Fitting a minibinder to Pseudomonas Rof

The binder covers a patch of the Pseudomonas protein Rof where a helix, bearing both acidic and hydrophobic side chains, meets neighbouring strands and loops. It is 74 residues long and presents two helices to this surface. All structures and binding effects here come from computation rather than measurement.

Target sequence: MNDSYQPIACDLYDYLEIACLHHYQLRIELTDGSELEAEAVNTAITANKEEFFVVRGTGGEQRLRMDRLLAITPLDAGASFGRVLLGNARC

Starting binder: SIEELREELKQLIRLYRYFKYRFEKVQRILKSGRLSEKRRKFYEQFAKRLIKRIKEYKKLIKADKKAIKEAMSQ

Predicted starting complex, target first:
Amino acid sequence: MNDSYQPIACDLYDYLEIACLHHYQLRIELTDGSELEAEAVNTAITANKEEFFVVRGTGGEQRLRMDRLLAITPLDAGASFGRVLLGNARC
Amino acid sequence: SIEELREELKQLIRLYRYFKYRFEKVQRILKSGRLSEKRRKFYEQFAKRLIKRIKEYKKLIKADKKAIKEAMSQ
Repeated sequence: MNDSYQPIACDLYDYLEIACLHHYQLRIELTDGSELEAEAVNTAITANKEEFFVVRGTGGEQRLRMDRLLAITPLDAGASFGRVLLGNARC
Repeated sequence: SIEELREELKQLIRLYRYFKYRFEKVQRILKSGRLSEKRRKFYEQFAKRLIKRIKEYKKLIKADKKAIKEAMSQ
């Protein structure tokens, strides 16, 4: 079974970058139905062209493959955006 | 395969162009001269991150073009 990485829509990258710039605490919904809360830290792209959202939770930093993100929601007061849908896992 | 590399290259070029476009918009905001010190620092950091992403995509694009060229000489 092929689990190839698929880039998210281009305009959605801004939300991840803005979250990193503000160091937002996020509620992060994943395409597998799970959730976590973590601080936005960085984005990264690997040599095999998979892209990751780097976050920091109570257990430390972890990398989330961007095409596995369903939605992000900043929890900080005065955040510049609300819940943003990044993927379509329910299709 | 060459077809997989070409498809990957198309997607990398799309993202590269998008981040260049966003960088240009951020530079126009910075040139406006109507920003508080806090907002100016925010957009300066945003520009730095966008440059880093642009350089990463450019490097990957160059690598894919090289890989395609080498595959075609087989």

Each candidate adds mutations to the incumbent, the best binder so far, and is compared with it. Mutations always belong to the binder.

If we make Y18R+E56R, do we lose affinity? Tyr18, on the first helix, rests against the target's Cys10 and Asp11; Glu56, on the second, meets its Ile45. Prediction: yes, affinity falls sharply. No reliable binding geometry emerges. Arginine may suit the nearby acids in charge yet fit poorly, though either mutation could be responsible.

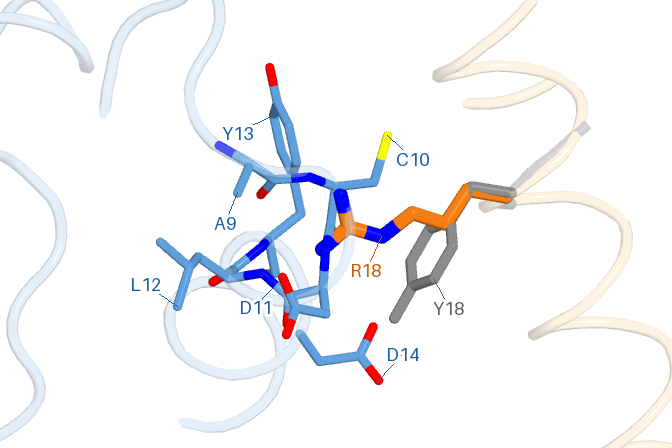
Y18R, overlaid on the earlier pose near target Cys10, Asp11 and Asp14, with the old side chain gray, the new orange and the target blue. Here and below, any dashes link polar atoms that lie close in one sampled model; the text counts only contacts that most of the models share.

Is L15S+Y18H an upgrade over the incumbent? Leu15 lies against the target's Cys10 and Tyr13, near Tyr18. Prediction: yes, it's an upgrade. Ser15 only grazes Rof's Cys10 and Glu51, while His18 contacts Cys10 and Asp14 and hydrogen-bonds to the latter. Smaller, polar side chains may fit this spot better. The pair becomes part of the incumbent.

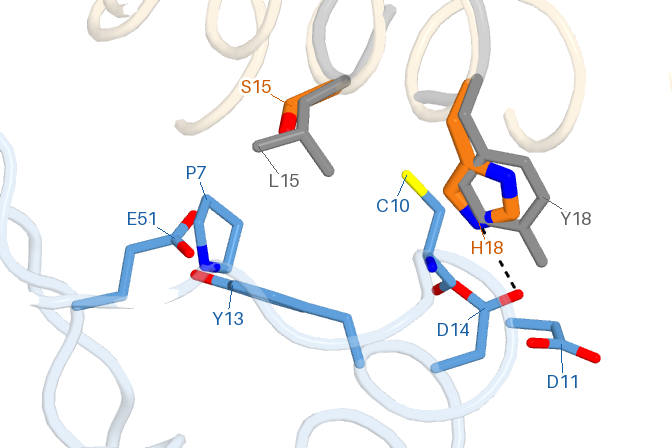
Y18H and L15S with target Cys10, Tyr13, Asp14 and Glu51.

Does H18F+L60F help or harm binding? His18 holds its hydrogen bond to Rof, and Leu60, on the second helix, touches the target's Ile45 and Lys49. Prediction: it harms binding greatly. The complex cannot be modelled with confidence. Phenylalanine cannot donate histidine's hydrogen bond, a plausible cost, but the two mutations are not separated.

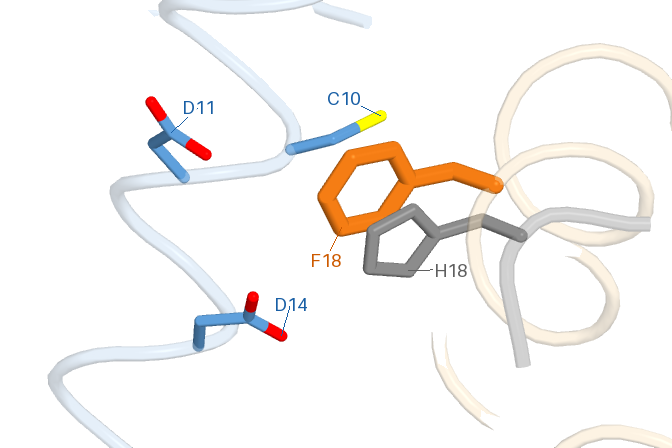
H18F beside target Cys10, Asp11 and Asp14.

What is the call on L12D+F42L+F46Y: keep, cut or indifferent? Leu12 leans on the target's Lys49, Phe42 covers its Leu21 and His22, and Phe46 also meets Leu21. Prediction: cut; binding worsens badly. No dependable pose is found. Shrinking one ring and adding polarity at the other two sites may weaken hydrophobic packing.

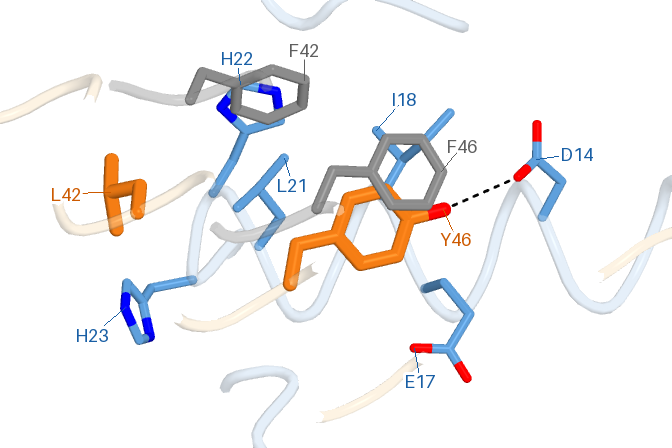
F46Y and F42L near target Ile18, Leu21 and His22.

Does the L12I+Q45N variant hold the target more tightly? Leu12 contacts Rof's Lys49, while Gln45 just brushes its Leu21. Prediction: seemingly not; its grip loosens greatly. Both replacements keep those contacts, but the binder shifts: Gln11 leaves the target's Pro7, and His18 stops nestling against Cys10 and Asp14. Isoleucine's branching close to the backbone might alter how the helix sits.

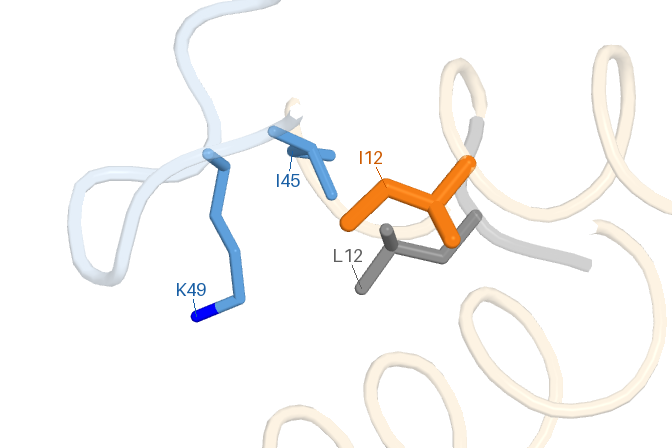
L12I with target Ile45 and Lys49.

If E8Y+R14K+E56L went in, would the complex be more or less stable? Glu8 forms a salt bridge with the target's Lys49; Arg14 and Glu56 lightly touch its Cys10 and Ile45, respectively. Prediction: much less stable. The binder's placement becomes uncertain. Losing the charge pair at position 8 is one likely contributor.

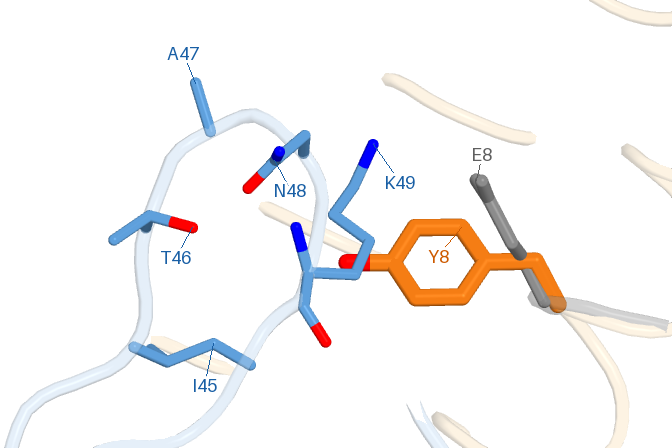
E8Y, overlaid on the earlier pose near target Asn48 and Lys49.

Do we lose affinity with L12V+F19I+R49N? Leu12 meets Rof's Lys49 and Phe19 its Tyr13. The binder's Arg49 pairs with target Glu17, hydrogen-bonds to Asn42 and lies along Leu21. Prediction: yes, a great deal. No convincing complex forms in the model. All three side chains shrink, and asparagine lacks arginine's reach and charge, so several contacts probably suffer.

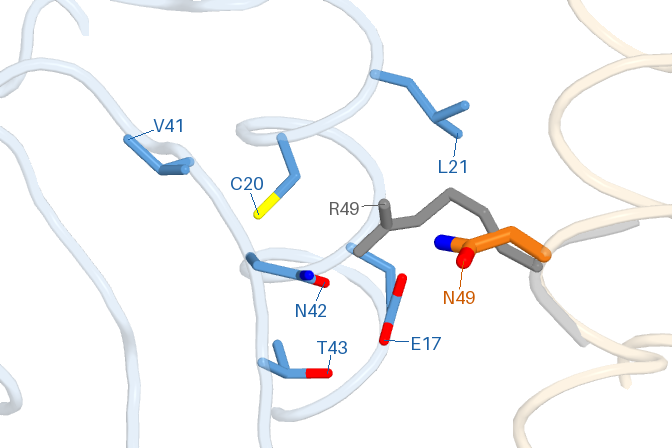
R49N, overlaid on the earlier pose near target Glu17, Leu21 and Asn42.

Would R22A+F46Q+Y57R upgrade the incumbent? Arg22 makes a salt bridge to the target's Asp14, Phe46 covers its Leu21, and Tyr57 contacts Ile45 while hydrogen-bonding to Glu51. Prediction: no, it's a steep downgrade. The pose is unresolved. Removing a charge pair and two aromatic rings may strip away too much support.

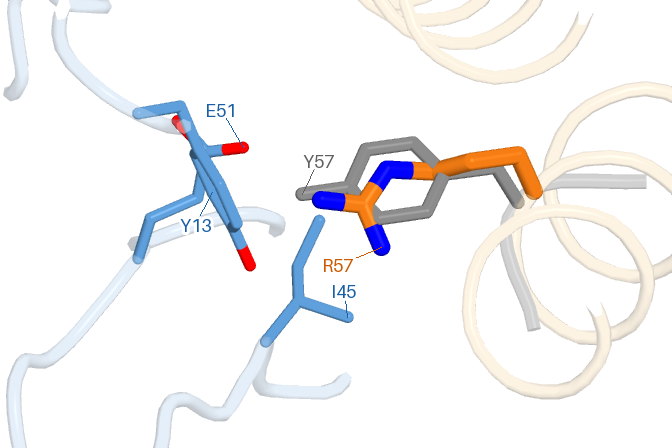
Y57R, overlaid on the earlier pose near target Tyr13, Ile45 and Glu51.

Does I54V+Y57K help or harm? Ile54, on the second helix, has no lasting contact with Rof, whereas Tyr57 reaches its Ile45 and Glu51. Prediction: it harms binding severely. Val54 also stays clear of the target; Lys57 gains a salt bridge to Glu51 but gives up Ile45. That lost packing could matter, or the smaller valine could unsettle the binder itself.

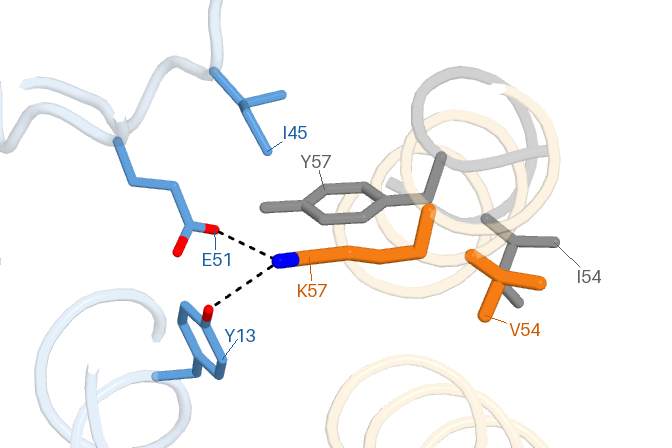
Y57K and I54V with target Tyr13, Ile45 and Glu51.

Keep, cut or indifferent on R14I+F19Y+F46L? Arg14 skims the target's Cys10, Phe19 sits against its Tyr13, and Phe46 against its Leu21. Prediction: cut; binding is far worse. The model offers no trustworthy arrangement. The added hydroxyl or the lost ring might disturb a close fit, but no single cause is identifiable.

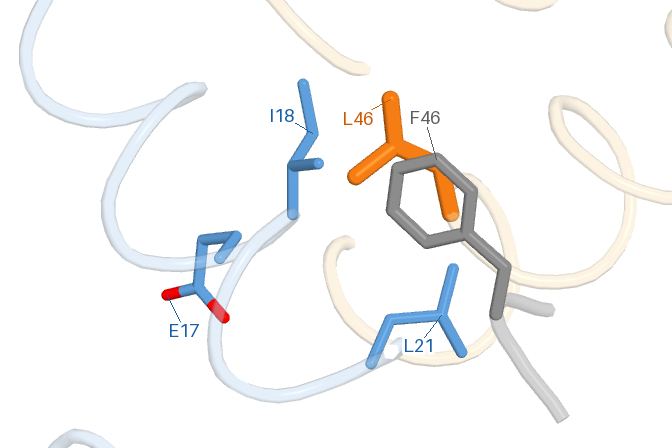
F46L near target Glu17, Ile18 and Leu21.

Does E7R+A63E give a tighter hold? Neither Glu7, on the first helix, nor Ala63, on the second, touches Rof consistently. Prediction: seemingly yes. The replacements make no regular target contact either, so contacts do not explain the gain; longer-range electrostatics is one possibility. Both mutations are carried forward.

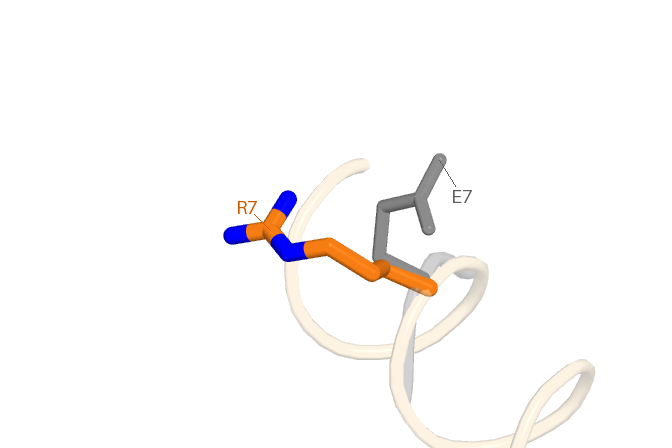
E7R, with no target residue close enough to be drawn.

Would K20L+Y57K+L60F make the complex more or less stable? Lys20, on the first helix, makes no persistent target contact. Tyr57 meets Rof's Ile45 and Glu51, and Leu60 its Ile45 and Lys49. Prediction: more stable. Leu20 stays off the interface, Lys57 pairs with Glu51, and Phe60 adds Ala47 to leucine's contacts. The binder's Ser15, Arg53 and Glu56 also settle against Tyr13, Glu17 and Ile45, respectively.

Y57K and L60F each appeared in a losing candidate, so their company matters. Perhaps the new ring makes up for the packing that Tyr57 supplied. All three join the incumbent.

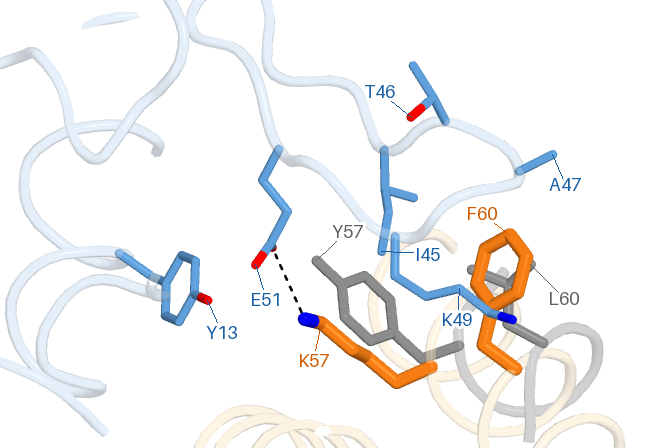
L60F and Y57K with target Ile45, Ala47, Lys49 and Glu51.

If we make F42A+R49K, do we lose affinity? Phe42 covers the target's Leu21 and His22, and the binder's Arg49 engages Glu17, Cys20, Leu21 and Asn42. Prediction: yes, affinity drops steeply. No credible pose results. Alanine removes the ring, and lysine, though still positive, may not reproduce arginine's spread of hydrogen bonds.

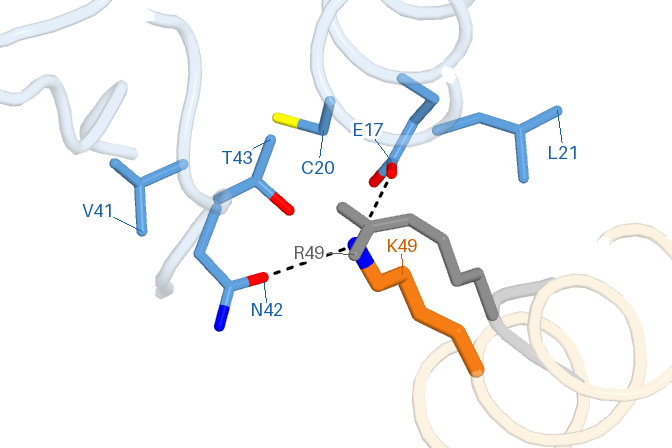
R49K near target Glu17, Cys20, Leu21 and Asn42.

Is H18D+F60V+E63R an upgrade? His18 hydrogen-bonds to Rof's Asp14 and the backbone of Cys10. Phe60 spans its Ile45, Ala47 and Lys49, with which Glu63 now forms a salt bridge. Prediction: no, it's a major downgrade. The binding mode is left in doubt. Two mutations put like charges near each other and the third reduces packing, all plausible penalties.

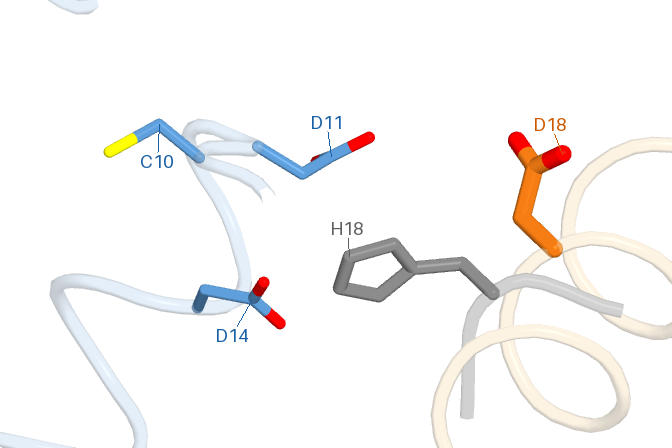
H18D beside target Cys10, Asp11 and Asp14.

Does E8R+R22E help or harm? Glu8 pairs with the target's Lys49, and Arg22 with its Asp14. Prediction: it does great harm. The binder finds no well-defined position. The swap preserves net charge but probably turns both attractions into repulsions, suggesting that the placement of charge matters.

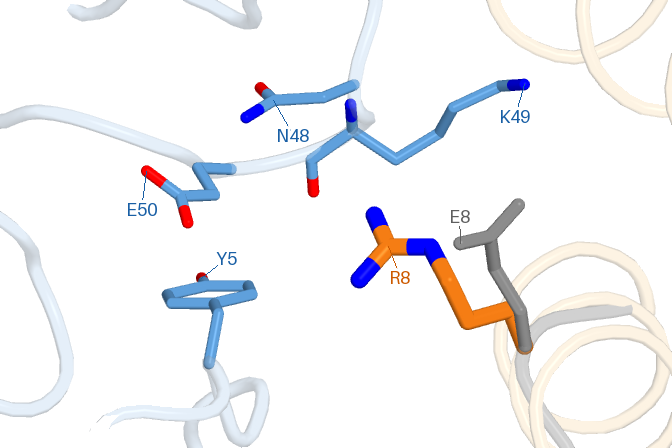
E8R, overlaid on the earlier pose near target Asn48, Lys49 and Glu50.

What is the call on Q45E+R53F? Gln45 grazes Rof's Leu21, while Arg53 pairs with its Glu17 and hydrogen-bonds to Asn42 and Thr43. Prediction: cut; binding worsens greatly. Glu45 sits closer against Leu21 and Phe53 meets Tyr13 and Thr43, but Arg53's polar network is gone. The binder's Ser15, His18 and Phe46 also lose packing. The new contacts, including Lys52's hydrogen bond to the target's Thr43 backbone, apparently cannot compensate.

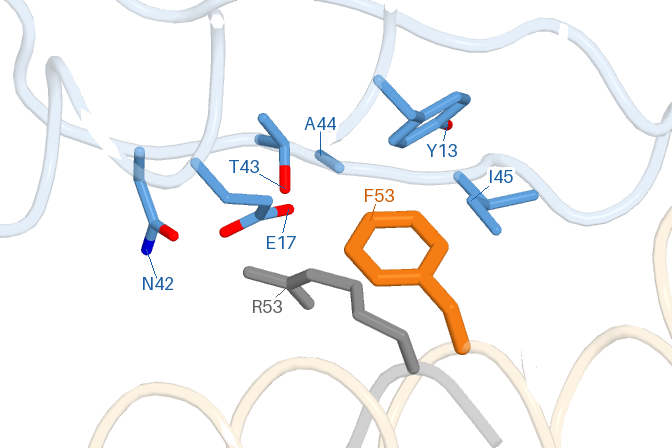
R53F with target Tyr13, Glu17, Asn42 and Thr43.

Does the R7T+S15M variant grip more tightly? Arg7 has no stable contact with the target, and Ser15 rests against its Tyr13. Prediction: seemingly not; its grip is far looser. Thr7 stays off the interface. Met15 touches both Cys10 and Tyr13, but Phe46 and Arg53 lose packing against Rof's Ile18 and Glu17. Extra bulk may nudge the helices out of place, though losing Arg7's charge could also contribute.

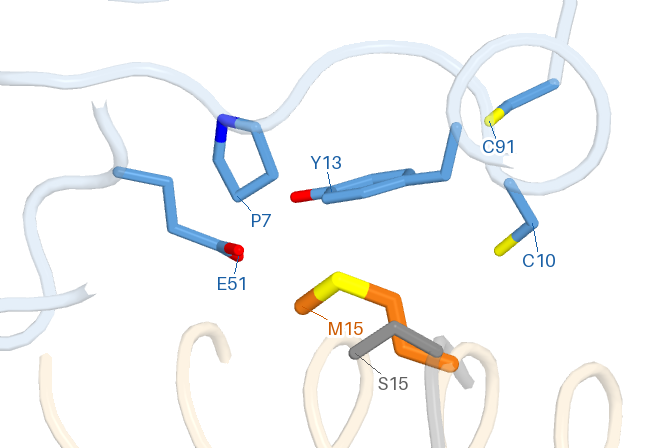
S15M with target Pro7, Cys10 and Tyr13.

The best design overall carries E7R+L15S+Y18H+K20L+Y57K+L60F+A63E. Its interface is modelled confidently, and it is predicted to bind far better than the starting binder.

Final binder: SIEELRRELKQLIRSYRHFLYRFEKVQRILKSGRLSEKRRKFYEQFAKRLIKRIKEKKKFIKEDKKAIKEAMSQ

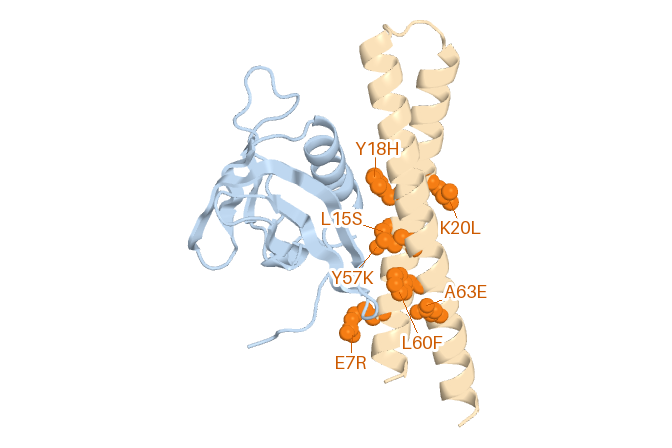
The final complex, with the target pale blue, the binder pale orange and side chains that differ from the start as orange spheres.

The predictions favor matching this target's charges locally. Its Asp14 and Glu17 take arginines at binder positions 22, 49 and 53, the last two also hydrogen-bonding to the nearby strand. Its Lys49 takes acids at 8, 63 and 64, with Leu12 alongside. Near its Cys10, they favor a small residue at 15 together with histidine at 18.

They also favor phenylalanines at 19 against Rof's Tyr13, at 42 and 46 around Leu21, and at 60 over Ile45 and Ala47. Lysine at 57, facing Glu51, succeeds only in the combination that includes Leu20 and Phe60. Avoid reversing paired charges, shrinking the rings or replacing the interface arginines. Since every candidate changes several residues, these preferences are firmer for combinations than for any single position.